Q: What surface of the bacterial ribosomal silencing factor RsfS does this antibody Fv cover?

A: It covers a sheet face and neighbouring helices, where aromatic and aliphatic side chains are bordered by acidic ones. All structures and binding effects here are computed, not measured.

Q: The target sequence is: MMKNSDLKVLTEVAQAIYDKKGFNILVLDVREICTMTDYFIIAEGTVDRHVRAISQSIDDQLAKHGQHPYHIEGEQDGDWVVMDYTDFVVHLFIPDLREKYALEDLWKNGRIVDVQIDISRPEIKRGA

The starting antibody is: VH: EVQLVESGAEVKKPGSSVKVSCKASGDTSRRYALSWVRQAPGQGLEWMGGIISVMGMINYAQKFQGRVTITADESTSTAYMELSSLRSEDTAVYYCARIPLFPHYIQKDDNGKAVWGQGTTVTVSS VL: QSALTQPASVSGSLGQSVTISCTGSSSDFNDYSFVSWYQQHPGKAPNLMIYDGIRASGVSNRFSGSKSGNTASLTISGLQAEDEADYYCSSFSVGSGWVFGGGTKLTVL

Structure prediction before any mutation:
Amino acid sequence: MMKNSDLKVLTEVAQAIYDKKGFNILVLDVREICTMTDYFIIAEGTVDRHVRAISQSIDDQLAKHGQHPYHIEGEQDGDWVVMDYTDFVVHLFIPDLREKYALEDLWKNGRIVDVQIDISRPEIKRGA
Amino acid sequence: EVQLVESGAEVKKPGSSVKVSCKASGDTSRRYALSWVRQAPGQGLEWMGGIISVMGMINYAQKFQGRVTITADESTSTAYMELSSLRSEDTAVYYCARIPLFPHYIQKDDNGKAVWGQGTTVTVSS
Amino acid sequence: QSALTQPASVSGSLGQSVTISCTGSSSDFNDYSFVSWYQQHPGKAPNLMIYDGIRASGVSNRFSGSKSGNTASLTISGLQAEDEADYYCSSFSVGSGWVFGGGTKLTVL
């Protein structure tokens, strides 16, 4: 059974990803198919520096209430960043890697978690 | 530098079980597949199963489904493979191997090299 | 789960080139799988040479891999005595794991 505090943190992470223009955001309950964690949050950035920016946004947001990852891996490269918060794991990819793994097919037996992202609020800076 | 050290050689009777350990040291990145591969004398390589620790996914080869159990203890960086109902044809060298999930990582320093354990000889005889 | 098909043996002369083939099904060689090649000398663990056409760190540029359709190829140019070994192809995907070929013994003449 999912706790309200779990949904709140998952939603907060998804919102931080969206606010930085991360896309293809998928939140999965993997408790029935994975022994190492309860939830996955999977998303994309367009390039390595974008993935790193999304990762930093998540870290900054959760740090506001004292939550820090147990382990971060791949941040230097930025093509696949893993943020392990123990009870959930964030996977951030560039599109080429997410496509090659067909992760949706791999994790289709996970249960989709409906997080409420506010899509009306963040203005991504348009310096271009 | 990543190293994989396996447990020592074992001699077993038919019908028993064997549990082989594989301890990782050095850079213990979790963006790899850790697999168990065996090789009977004079034969080729045979995949038994593996775990992707960052994803918590365990896959078993169909041939070994029901006889093999793969587990991992992240606190000790050790993986285990247990093969039950042993037969004489299970006599083999059992390797653990760590292979990068993404091919482009194989050109990076310690992360770019696939790492194999030294192999554990299991002999099944009456 | 199907095995990949390799010739049992190939041979080549010092300084020449040799190609080892590896044939699988469309499911073994789909867009989501990675083909790799391993070298194994007697009494030793296998050693990764090529992964999805990319050479592993420290592997000589005499080794190259390619794939066309359901056939992968390992080419070794400028054959040297130490290239004499067993060579295995494999296909890996996150969802399906590995499948290996039966191995090819390379003899350097």

How are residues identified?

A: Numbering runs sequentially along each chain, without an antibody scheme. Antibody residues are marked heavy or light; all others are the target's.

Q: What does heavy p.Met55Phe do in CDR-H2, where methionine rests against Trp80 and Trp107?

A: The modelled interface improves, and the substitution is kept. Phenylalanine retains both tryptophans and adds His91 and Tyr101, so its ring probably fits well among these aromatics.

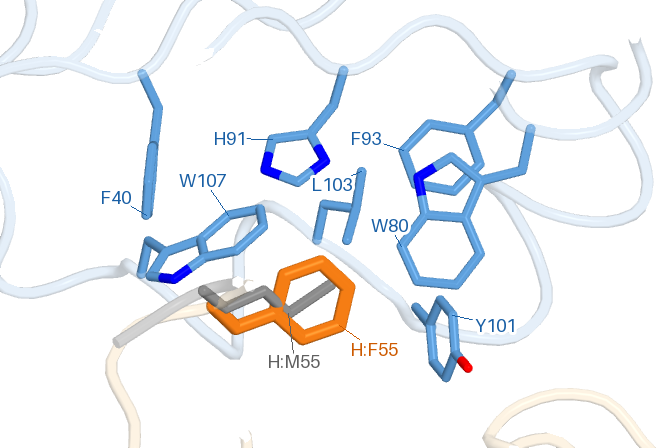
Heavy p.Met55Phe, with the old side chain gray, the new one orange, and target residues including Trp80, His91, Tyr101 and Trp107 blue. In every panel, a dashed line is a polar contact in that particular model; the text counts only contacts that most of the models share.

Q: And replacing that ring through heavy p.Phe55Ile?

A: The modelled interface deteriorates. Isoleucine touches only Leu106, and its short, branched shape seems unable to reach the aromatic cluster.

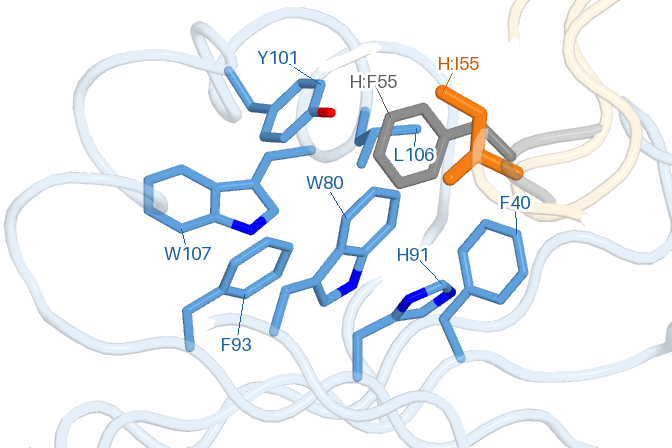
Heavy p.Phe55Ile with target Trp80, Tyr101, Leu106 and Trp107.

Q: What if heavy p.Phe55His offers those aromatics a different ring?

A: The modelled interface deteriorates sharply, so phenylalanine stays. No reliable pose emerges, leaving it only a guess that histidine is too polar here.

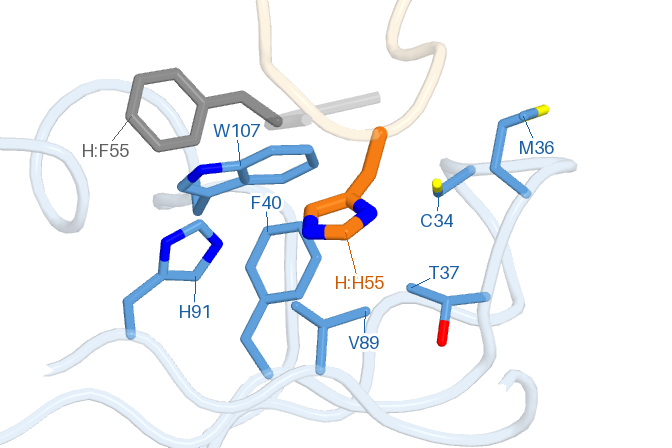
Heavy p.Phe55His with target Met36, Phe40, His91 and Trp107.

Q: In CDR-H1, heavy Arg31 lies against Glu73, Trp80 and Val82, forms a salt bridge with Glu73 and hydrogen-bonds to the Trp80 backbone. How does heavy p.Arg31His fare?

A: The modelled interface deteriorates greatly. Histidine keeps the packing and has a backbone hydrogen bond to Glu73, but loses the salt bridge and the bond to Trp80. It probably lacks the necessary reach and charge.

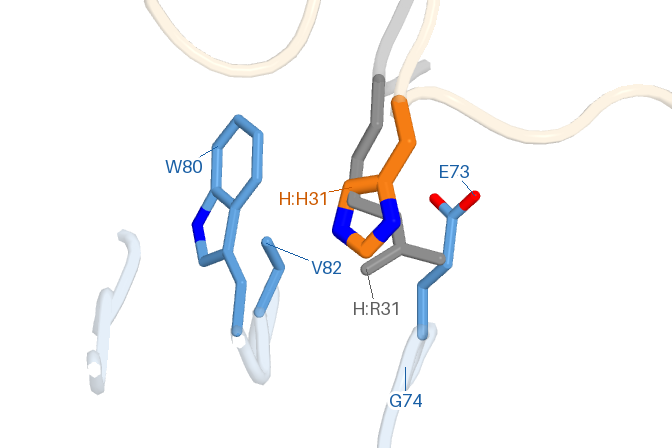
Heavy p.Arg31His with target Glu73, Trp80 and Val82.

Q: Heavy Gly56 only grazes Ile33, Cys34 and Met36. What comes of heavy p.Gly56Leu?

A: With leucine, the modelled interface deteriorates. It meets Cys34, Met36, Thr37 and Phe40, while light Tyr32 loses Lys100. The added bulk may nudge the antibody, or the loop may need glycine's flexibility.

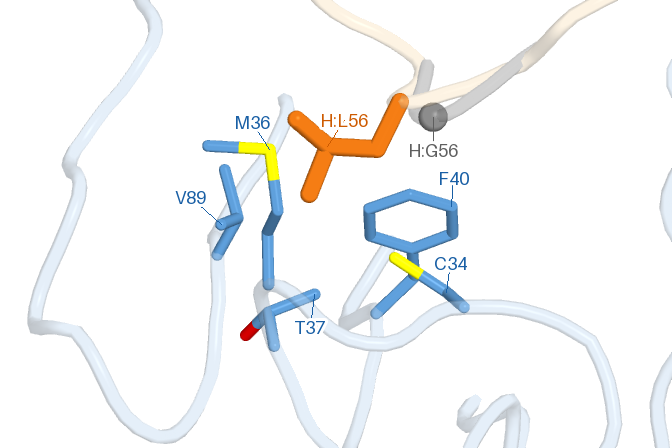
Heavy p.Gly56Leu with target Cys34, Met36, Thr37 and Phe40.

Q: In the best design so far, light Tyr32 of CDR-L1 touches Lys100 and Ala102. What about light p.Tyr32Lys?

A: This step improves the modelled interface and carries forward. Lysine keeps both contacts and hydrogen-bonds to the Glu99 backbone, plausibly because its flexible arm brings an amine to the carbonyl. Distant changes may contribute: heavy Ile51 gains Met36, heavy Val54 gains His91, and heavy Arg31 takes over the Asp77 salt bridge from heavy Lys108, though heavy Phe102 loses its packing with Tyr101.

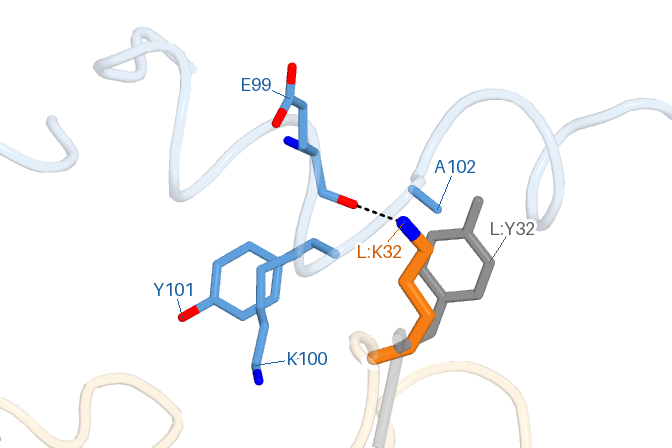
Light p.Tyr32Lys with target Glu99, Lys100 and Ala102.

Q: Next door, light Asp31 has a backbone hydrogen bond to Lys100. Does light p.Asp31Glu matter?

A: The modelled interface holds about level, so aspartate stays. Glutamate hardly reaches Lys100 and heavy Ile51 loses Met36, but a salt bridge from light Asp52 to Lys100 may compensate.

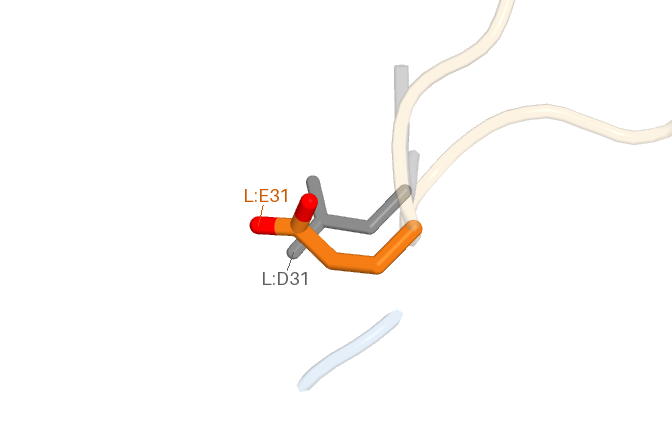
Light p.Asp31Glu, with no target residue near enough to draw.

Q: Heavy Phe55 now contacts Trp80, His91, Tyr101, Leu103 and Trp107. What happens on reverting it with heavy p.Phe55Met?

A: The modelled interface deteriorates steeply. Methionine preserves a backbone hydrogen bond to Trp107 but no longer packs against that residue or His91, and heavy Arg31 loses Asp77. In this design the ring apparently fills the site better.

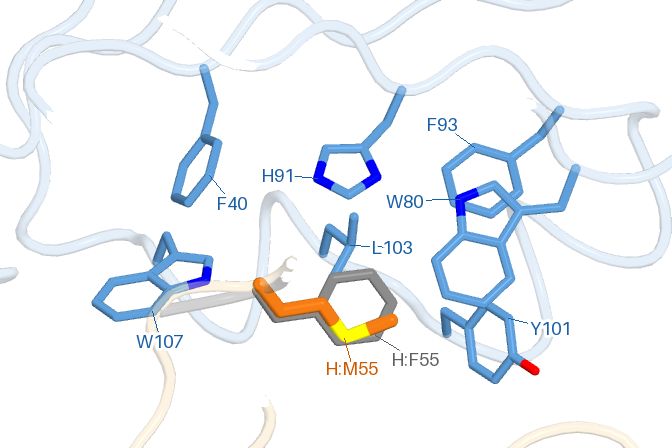
Heavy p.Phe55Met with target Trp80, His91, Leu103 and Trp107.

Q: Heavy Arg31 bridges to both Glu73 and Asp77 in the best design so far. What follows from heavy p.Arg31Ile?

A: The modelled interface deteriorates. Isoleucine touches Glu73 and Val82 but gives up Trp80 and both salt bridges, while heavy Arg30 loses His91 and its bond to Glu73. As with histidine, this acidic edge seems to prefer a long, positive side chain.

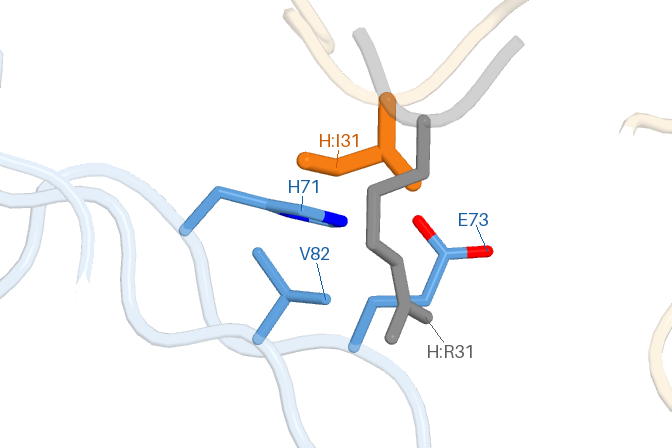
Heavy p.Arg31Ile, with the old binder laid onto the new pose, beside target His71, Glu73 and Val82.

Q: Heavy Val54 sits against Trp80 and His91, with a backbone hydrogen bond to the latter. How about heavy p.Val54Ile?

A: The modelled interface is essentially unchanged, and valine remains. Isoleucine keeps those contacts and adds Val82, suggesting room for an extra carbon but little reward.

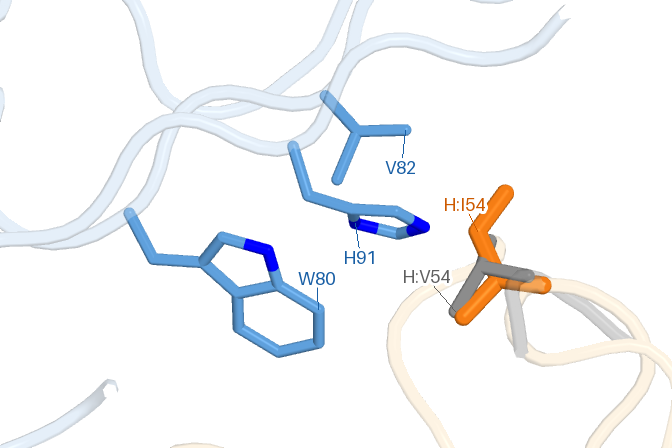
Heavy p.Val54Ile with target Trp80, Val82 and His91.

Q: In CDR-H3, heavy Tyr105 leans on Asp77 and hydrogen-bonds to Asp79. What does heavy p.Tyr105Lys do?

A: It leaves the modelled interface much the same and is not kept. Lysine touches Asp77 without a salt bridge and loses the Asp79 bond. General attraction to this acidic loop may offset the loss.

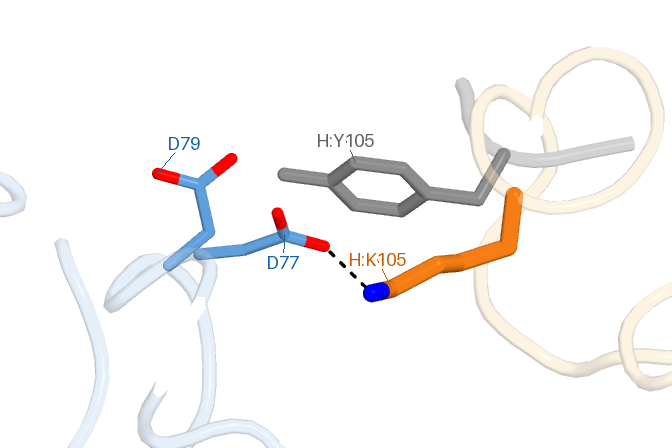
Heavy p.Tyr105Lys with target Asp77 and Asp79.

Q: And heavy p.Phe55Gly, which removes the ring from among Trp80, His91, Tyr101, Leu103 and Trp107?

A: Here the modelled interface deteriorates. Glycine merely brushes Cys34, Phe40 and Trp107, and the antibody shifts. Heavy Ile52 and heavy Val54 settle onto Leu106, perhaps making up part of the lost packing.

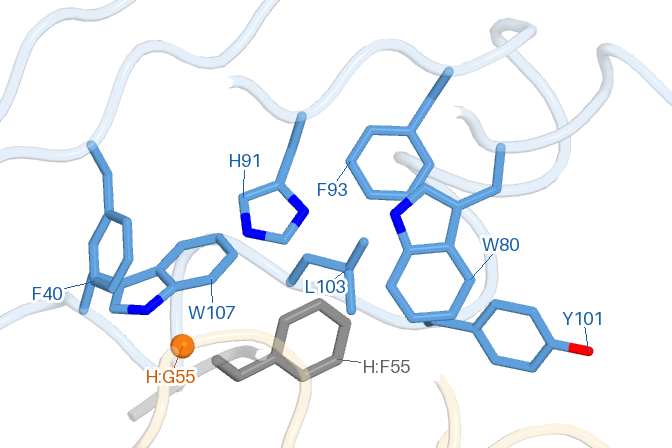
Heavy p.Phe55Gly with target Phe40, Trp80, Tyr101 and Trp107.

Q: Heavy Phe102 in CDR-H3 contacts Asp79, Trp80 and Leu97. What is the effect of heavy p.Phe102Leu?

A: The modelled interface improves, making this the best design so far. Leucine keeps Trp80 and Leu97, and heavy Tyr105 gains a hydrogen bond to Asp77. However, heavy Arg31 loses Asp77, and light Asp31 nears the similarly charged Glu99. The smaller side chain may fit more easily, but these mixed contacts do not settle the reason.

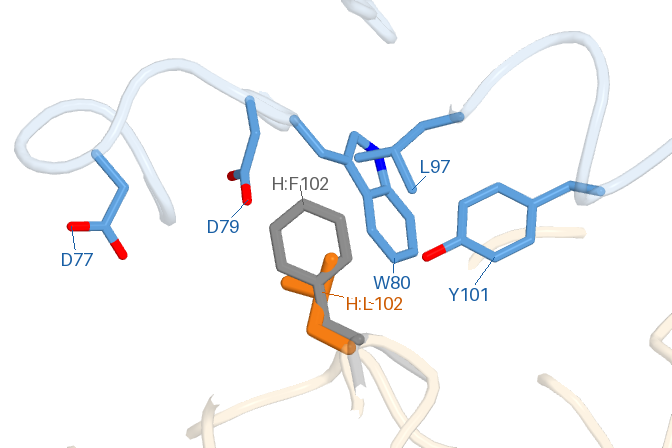
Heavy p.Phe102Leu with target Asp77, Asp79, Trp80 and Leu97.

Q: Light Trp98 in CDR-L3 has no consistent contact with the target. What about light p.Trp98Ala?

A: The modelled interface improves, and alanine is adopted. It makes no lasting contact either, but heavy Met57 gains Trp107, heavy Ile58 gains Met36, and heavy Pro103 replaces heavy Leu102 against Leu97, while heavy Tyr105 loses its Asp77 bond. The effect is presumably indirect, with less bulk letting the heavy loops resettle.

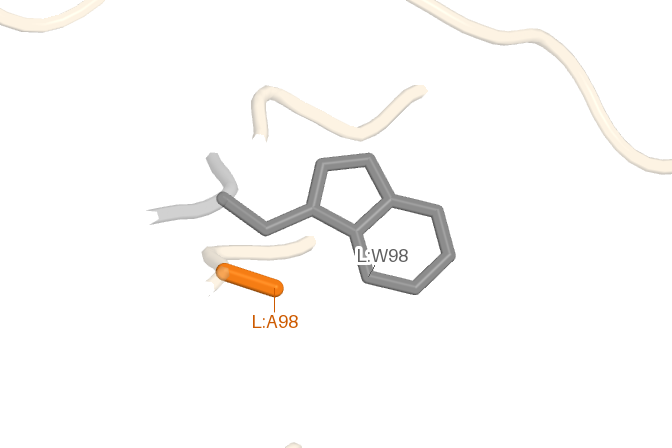
Light p.Trp98Ala, with no target residue close enough to show.

Q: Heavy Phe55 now touches Trp80, His91, Phe93, Tyr101 and Leu103. How does heavy p.Phe55Met fare in this setting?

A: The modelled interface stays about the same, and phenylalanine is retained. Methionine loses His91 and Phe93 but keeps the rest, including the backbone bond to Trp107. The ring's advantage seems to depend on the surrounding design, though the contacts do not show why.

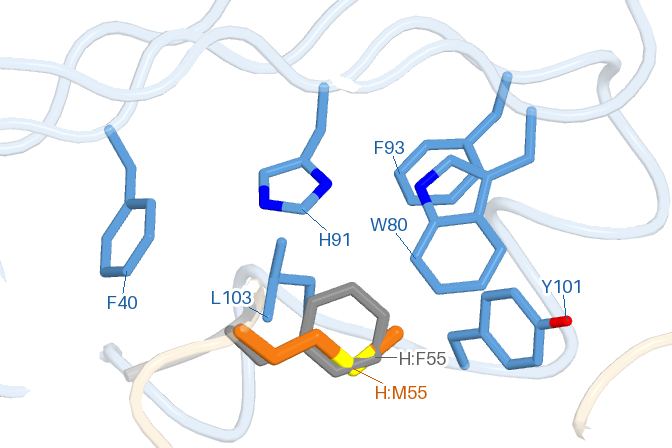
Heavy p.Phe55Met with target Trp80, His91, Phe93, Tyr101 and Leu103.

Q: Which design is best overall?

A: The one combining heavy p.Met55Phe, heavy p.Phe102Leu, light p.Tyr32Lys and light p.Trp98Ala. Its modelled interface improves greatly on the start and is confidently predicted. Its sequence is: VH: EVQLVESGAEVKKPGSSVKVSCKASGDTSRRYALSWVRQAPGQGLEWMGGIISVFGMINYAQKFQGRVTITADESTSTAYMELSSLRSEDTAVYYCARIPLLPHYIQKDDNGKAVWGQGTTVTVSS VL: QSALTQPASVSGSLGQSVTISCTGSSSDFNDKSFVSWYQQHPGKAPNLMIYDGIRASGVSNRFSGSKSGNTASLTISGLQAEDEADYYCSSFSVGSGAVFGGGTKLTVL

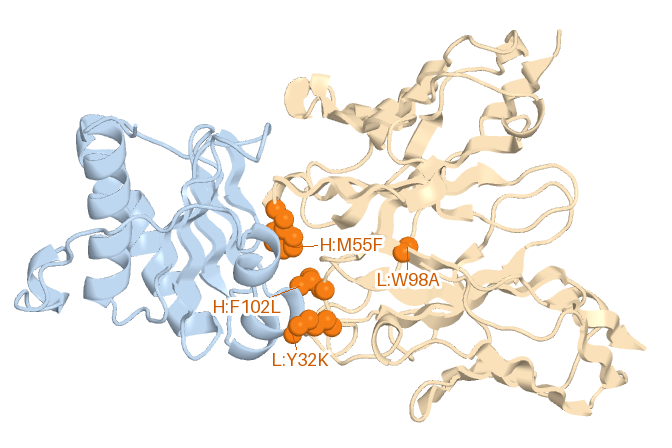
The final complex, with the target pale blue, the antibody pale orange, and side chains that differ from the start as orange spheres.

Q: What does this target want from a binder?

A: The predictions favor hydrophobic cover over Trp80, His91 and Tyr101, supplied by heavy Val54, heavy Phe55, heavy Leu101 and heavy Leu102. At heavy 55, phenylalanine is the most dependable of the residues tried, with methionine matching it in only one setting. At the edges, they favor arginine at heavy 31 for Glu73 and Asp77, and lysine at light 32 for the Glu99 backbone. Less bulk suits heavy 102 and light 98, while the substitutions at heavy 54, heavy 105 and light 31 make little difference. The predictions argue against histidine or isoleucine at heavy 31, against isoleucine, histidine or glycine at heavy 55, and against leucine in place of heavy Gly56.